# A nanobody against a Streptomyces transcriptional regulator

A histidine on a helix sits at the centre of this site on the target, a transcriptional regulator from an unclassified Streptomyces. The starting nanobody closes around it with two loops, CDR2 and CDR3.

Target sequence: MVGDGHQGALGKDGRLGQHSVERATQLRQALLAAGFAPAYPQTRLDDPRLEPIRSALERILHGHLPYPAVVVDRLGDLVSANAAFHRLIAGADPSLLLAPMSVPRVLLHPQGLAPRIVNLDEWAWHIIERLRAESARNPDARLQSLVCELLDLAPPRPRESPDHLGLAVPLRLRAHDPADTRELTLVTTLAHFGTAVDVTIAELRLEAFLPADEGTGAMLAELVES

Starting nanobody: QVQLVESGGGLVQAGGSLRLSCAASGRSISTYNMGWFRQAPGKEREFVAAIVRDGDVTYYADSVKGRFTISRDNAKNTVYLQMNSLKPEDTAVYYCAAGTSLAGIVEEEEYDYWGQGTQVTVSS

That histidine, H86, touches the binder's V52, V57, Y59, L102 and I105. Residues are numbered sequentially along each chain, without an antibody scheme. All structures and binding effects here are computed rather than measured, and may be mistaken.

## L102->Y

In CDR3, L102 rests against the target's A81, N82 and H86, with a backbone hydrogen bond to H86. What does tyrosine do here?

The design scores far above the start, and the mutation is kept. Y102 retains those contacts and adds the target's A83, so its broad ring probably covers the beginning of the helix more fully.

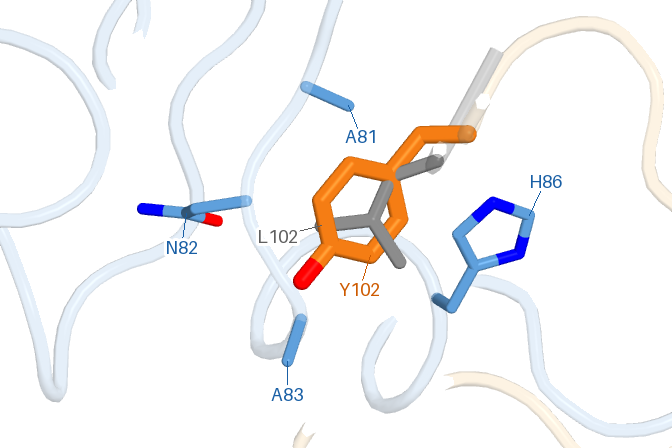
L102->Y, with the old side chain gray, the new one orange, and target residues A81, N82, A83 and H86 blue. In every panel, a dashed line is a polar contact in that particular model; the discussion ignores those that don't recur across predictions.

## A103->M

The binder's neighbouring A103 touches the target's L78. How does a long, flexible methionine compare?

It is predicted to weaken binding sharply and is dropped. The nanobody can no longer be placed reliably, perhaps because there is room only for a small side chain.

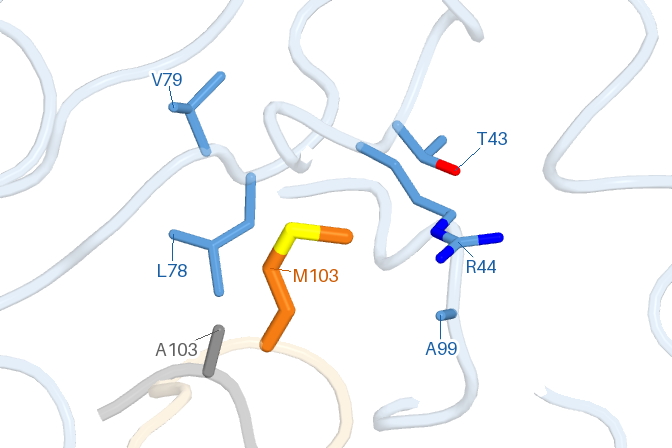
A103->M near target residues L78, V79 and A99.

## V52->D and Y102->W

In CDR2, V52 touches the target's H86, while the binder's Y102 covers A81 to A83 and H86. What follows from aspartate and tryptophan?

The pair scores far below the best design so far, with no dependable binding position. Burying a charge or enlarging the ring could each be responsible.

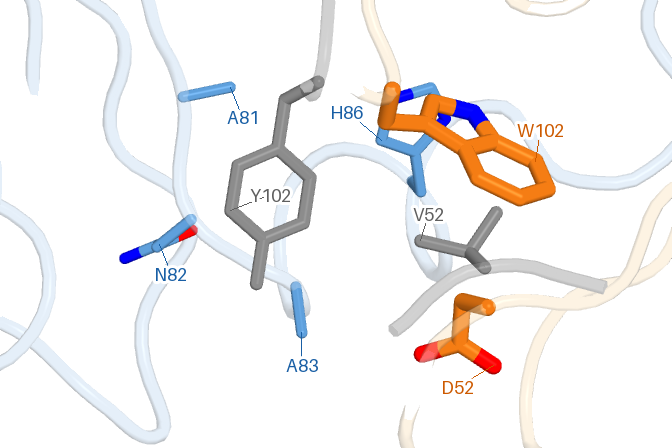
V52->D and Y102->W laid onto the earlier design's pose, with target residues A81, N82, A83 and H86.

## Y59->P

CDR2's Y59 hydrogen-bonds to the target's H86 and lies against both H86 and L97. What happens with proline?

Predicted binding weakens greatly, and the arrangement of the complex becomes uncertain. Proline lacks the aromatic ring and hydroxyl, and may also distort the backbone.

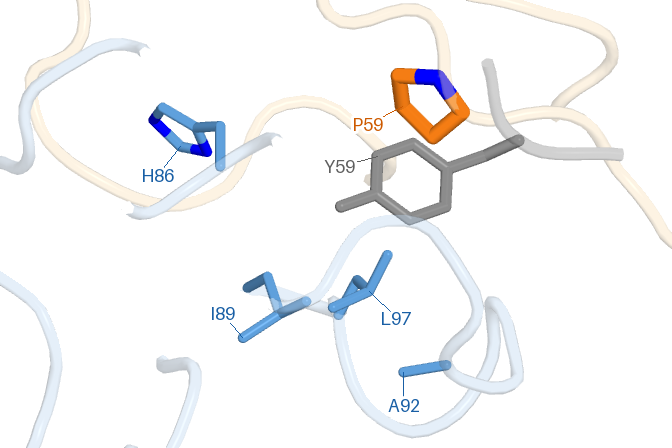
Y59->P beside target residues H86, I89, A92 and L97.

## G55->V

G55 in CDR2 has no steady contact with the target. Does giving it a valine side chain matter?

This design scores above the best design so far and replaces it. V55 meets the target's A83 and R87, suggesting that it adds useful packing along the helix.

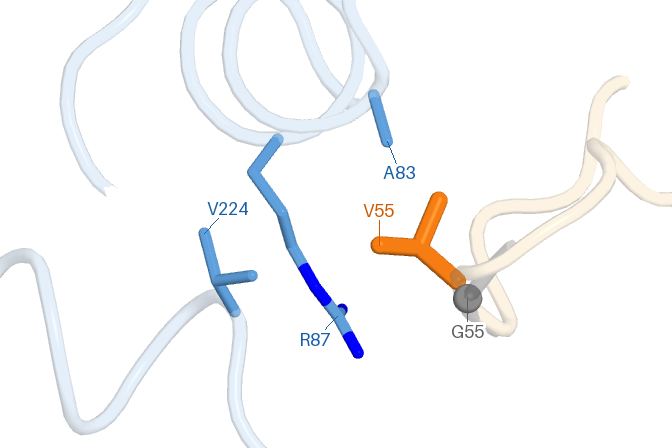
G55->V with target residues A83, R87 and V224.

## V52->F and D54->P

The binder's V52 sits against the target's H86, and D54 now only grazes A83. How do phenylalanine and proline fare in CDR2?

They score far below the best design so far and leave no trustworthy model of the contacts. Crowding at H86 and a stiffened loop are both plausible causes.

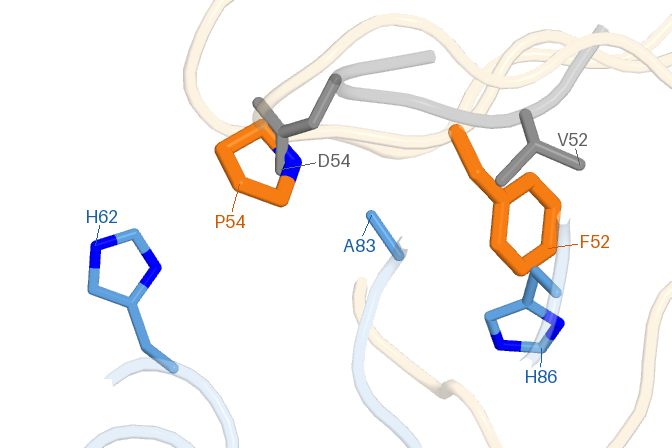
V52->F and D54->P near target residues H62, A83 and H86.

## V57->S and V106->M

CDR2's V57 touches the target's H86, R87 and A90, while CDR3's V106 meets L97 and L98. What if the first becomes polar and the second longer?

The mutations are predicted to weaken binding greatly, and no clear docking emerges. Serine may give up nonpolar contact, or methionine may fit poorly.

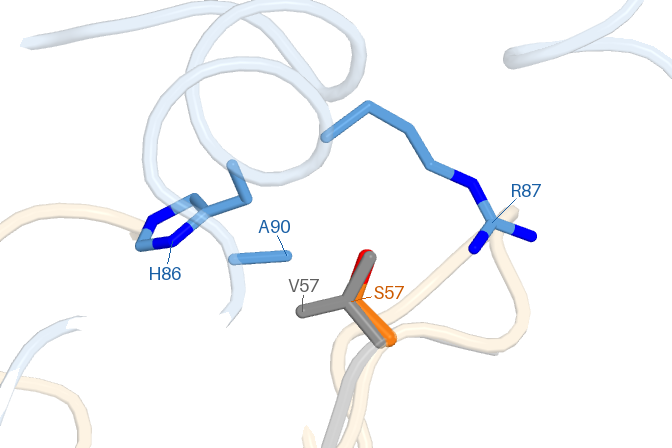
V57->S laid onto the earlier design's pose, with target residues H86, R87 and A90.

## E108->A

E108 in CDR3 makes no lasting target contact. What does removing its charge do?

The design scores about level with the best design so far, so E108 stays. Alanine makes no steady contact either, which fits a position outside the interface.

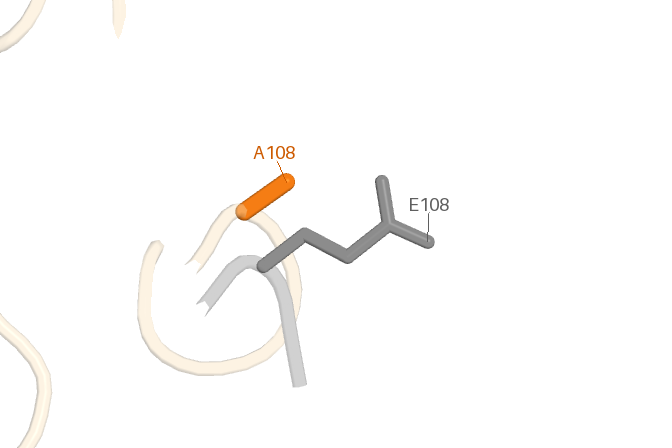
E108->A, with no target residue close enough to draw.

## D56->G

CDR2's D56 just brushes the target's R87. What comes of deleting its side chain?

Predicted binding is essentially unchanged, and the mutation is not kept. G56 has no steady contact, but the binder's V55 gains a backbone hydrogen bond to R87 and touches the target's V224. The binder's E110 also forms a salt bridge with the target's K12. These gains do not explain the level result.

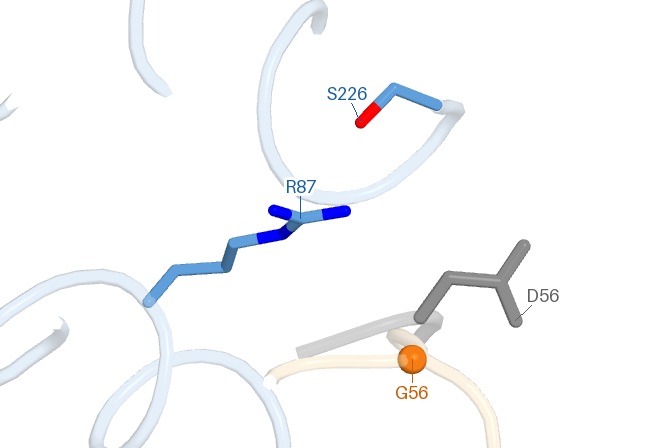
D56->G with target residues R87 and S226.

## D56->Q and E107->D

The binder's D56 still skims R87, while E107 in CDR3 touches the target's L98 and A99 and hydrogen-bonds to the A99 backbone. How do a neutral amide and a shorter acid compare?

Together they are predicted to strengthen binding, and both are carried forward. Q56 gains a backbone hydrogen bond to R87, and D107 keeps the glutamate's contacts. The new bond may help, but neither mutation can be credited alone.

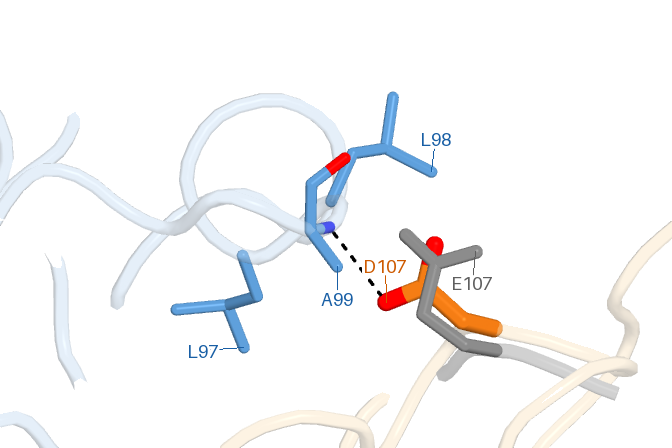
E107->D beside target residues L97, L98 and A99.

## Y59->R

The binder's Y59 still touches the target's L97 and H86, hydrogen-bonding to the latter. What does arginine, another hydrogen-bond donor, do there?

It scores far below the best design so far, without a reliable placement. Taken with the proline result, this suggests that the spot suits tyrosine's neutral aromatic side chain.

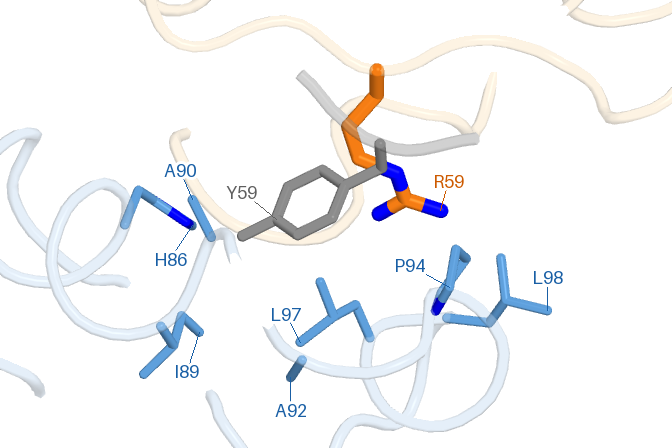
Y59->R among target residues including H86, I89, P94 and L97.

## Y102->F and I105->L

In CDR3, Y102 covers the target's A81 to A83 and H86, and I105 also touches H86. What results from removing a hydroxyl and moving a branch?

The design scores below the best design so far. Both new residues keep the same partners, so the contacts do not explain the loss or show which mutation causes it.

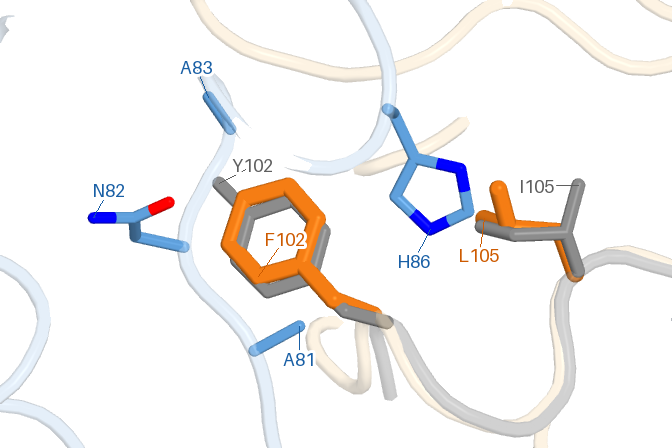
Y102->F and I105->L with target residues A81, N82, A83 and H86.

## I105->A and D107->Y

The binder's I105 leans on the target's H86, and D107 touches L98 and A99, bonding to the A99 backbone. What if one shrinks and the other turns aromatic?

Predicted binding falls steeply, and the complex has no well-defined arrangement. Lost packing at H86, the loss of an acid suited to a backbone NH, or both may account for it.

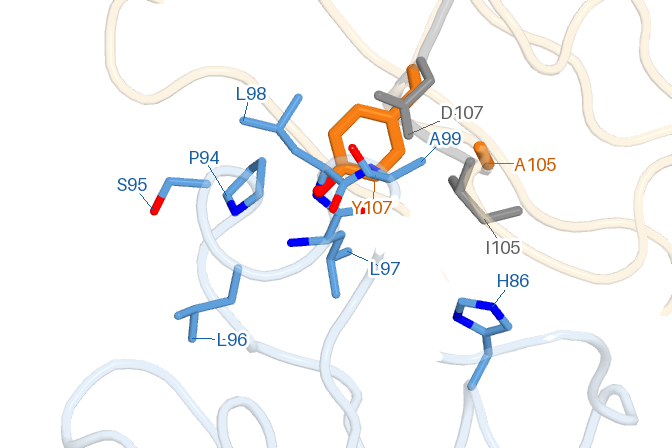
I105->A and D107->Y laid onto the earlier design's pose, with target residues including H86, L98 and A99.

## V52->L

The binder's V52 touches only H86 on the target. How does leucine, one carbon larger, do?

It scores below the best design so far. L52 still meets H86 and the binder's V55 reaches the target's V224, but in CDR3, I105 loses H86 and D107 loses L98. The extra bulk may nudge that loop out of position.

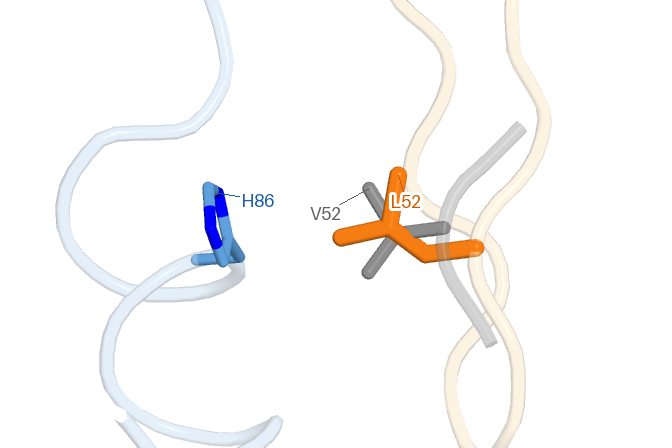
V52->L beside target residue H86.

## Y59->P and V106->W

The binder's Y59 engages the target's H86 and L97, and V106 now touches P94, L97 and L98. What do proline and tryptophan do together?

The pair is predicted to weaken binding greatly, leaving the contacts unresolved. Y59->P caused a large loss by itself, so this says little about tryptophan.

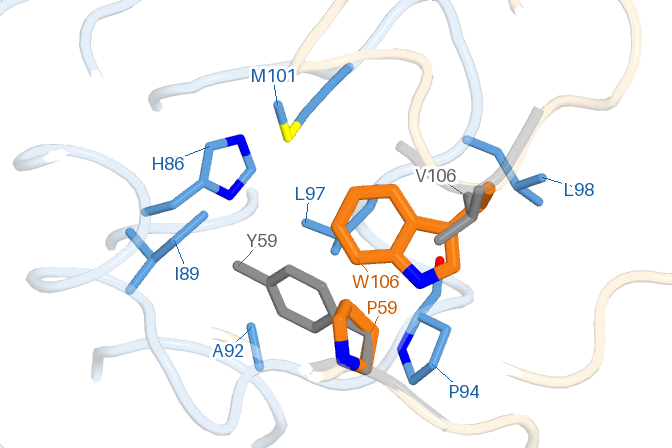
Y59->P and V106->W laid onto the earlier design's pose, with target residues including H86, P94, L97 and L98.

## Y102->L and A103->S

CDR3's Y102 lies over the target's A81 to A83 and H86, with A103 against L78. What happens when leucine returns alongside a serine?

This design scores below the best design so far. Both positions keep their partners, but the binder's Q56 loses its backbone hydrogen bond to R87. Since leucine also reaches A83 here, tyrosine's earlier advantage probably lies in overall fit more than in that contact.

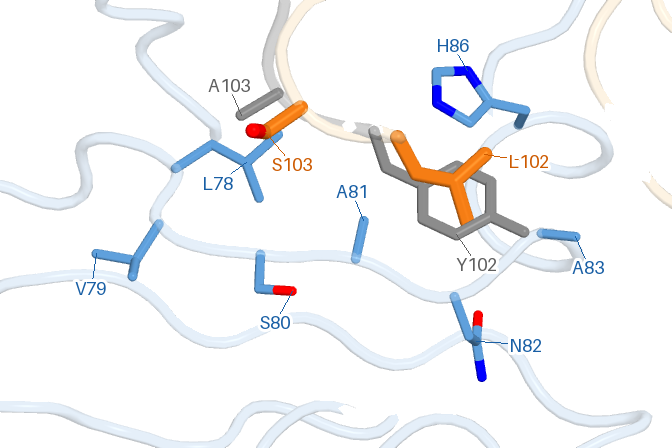
Y102->L and A103->S with target residues L78 to A83 and H86.

## V57->L

CDR2's V57 sits against the target's H86, R87 and A90. What does a longer nonpolar side chain change?

Leucine scores far below valine and is not kept. It touches H86 and R87 but loses A90, suggesting that valine's compact shape fits this helix face better.

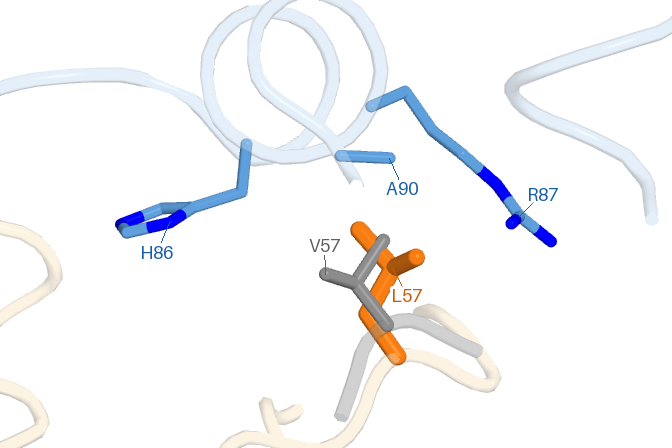
V57->L with target residues H86, R87 and A90.

## The resulting nanobody

The best design overall: QVQLVESGGGLVQAGGSLRLSCAASGRSISTYNMGWFRQAPGKEREFVAAIVRDVQVTYYADSVKGRFTISRDNAKNTVYLQMNSLKPEDTAVYYCAAGTSYAGIVDEEEYDYWGQGTQVTVSS

It carries G55->V, D56->Q, L102->Y and E107->D, scores far above the start, and has a confidently predicted interface.

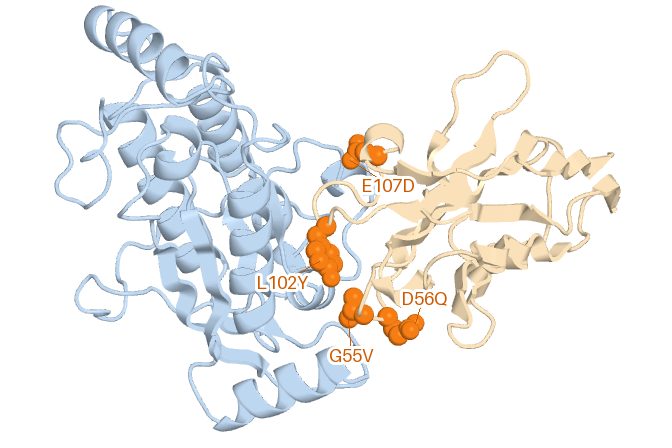
The final complex, with the target pale blue, the binder pale orange, and side chains that differ from the start as orange spheres.

## What this target wants from a binder

The predictions favor a close-fitting, largely nonpolar collar around the target's H86. On the binder, that means tyrosines at 59 and 102, compact valines at 52 and 57, and probably isoleucine at 105, which is only ever changed alongside another residue.

Around this core, they favor V55 against the target's A83 and R87, and a small residue at 103 beside L78. The binder's V106 meets the nonpolar patch of P94, L97 and L98, though its own contribution is not isolated. Q56 and D107 are favored as a pair, with hydrogen bonds to the target's R87 and A99 backbone respectively.

The changes to avoid, on these predictions, are proline or arginine at 59, methionine at 103, and extra bulk at 52 or 57, where even leucine is expected to weaken binding.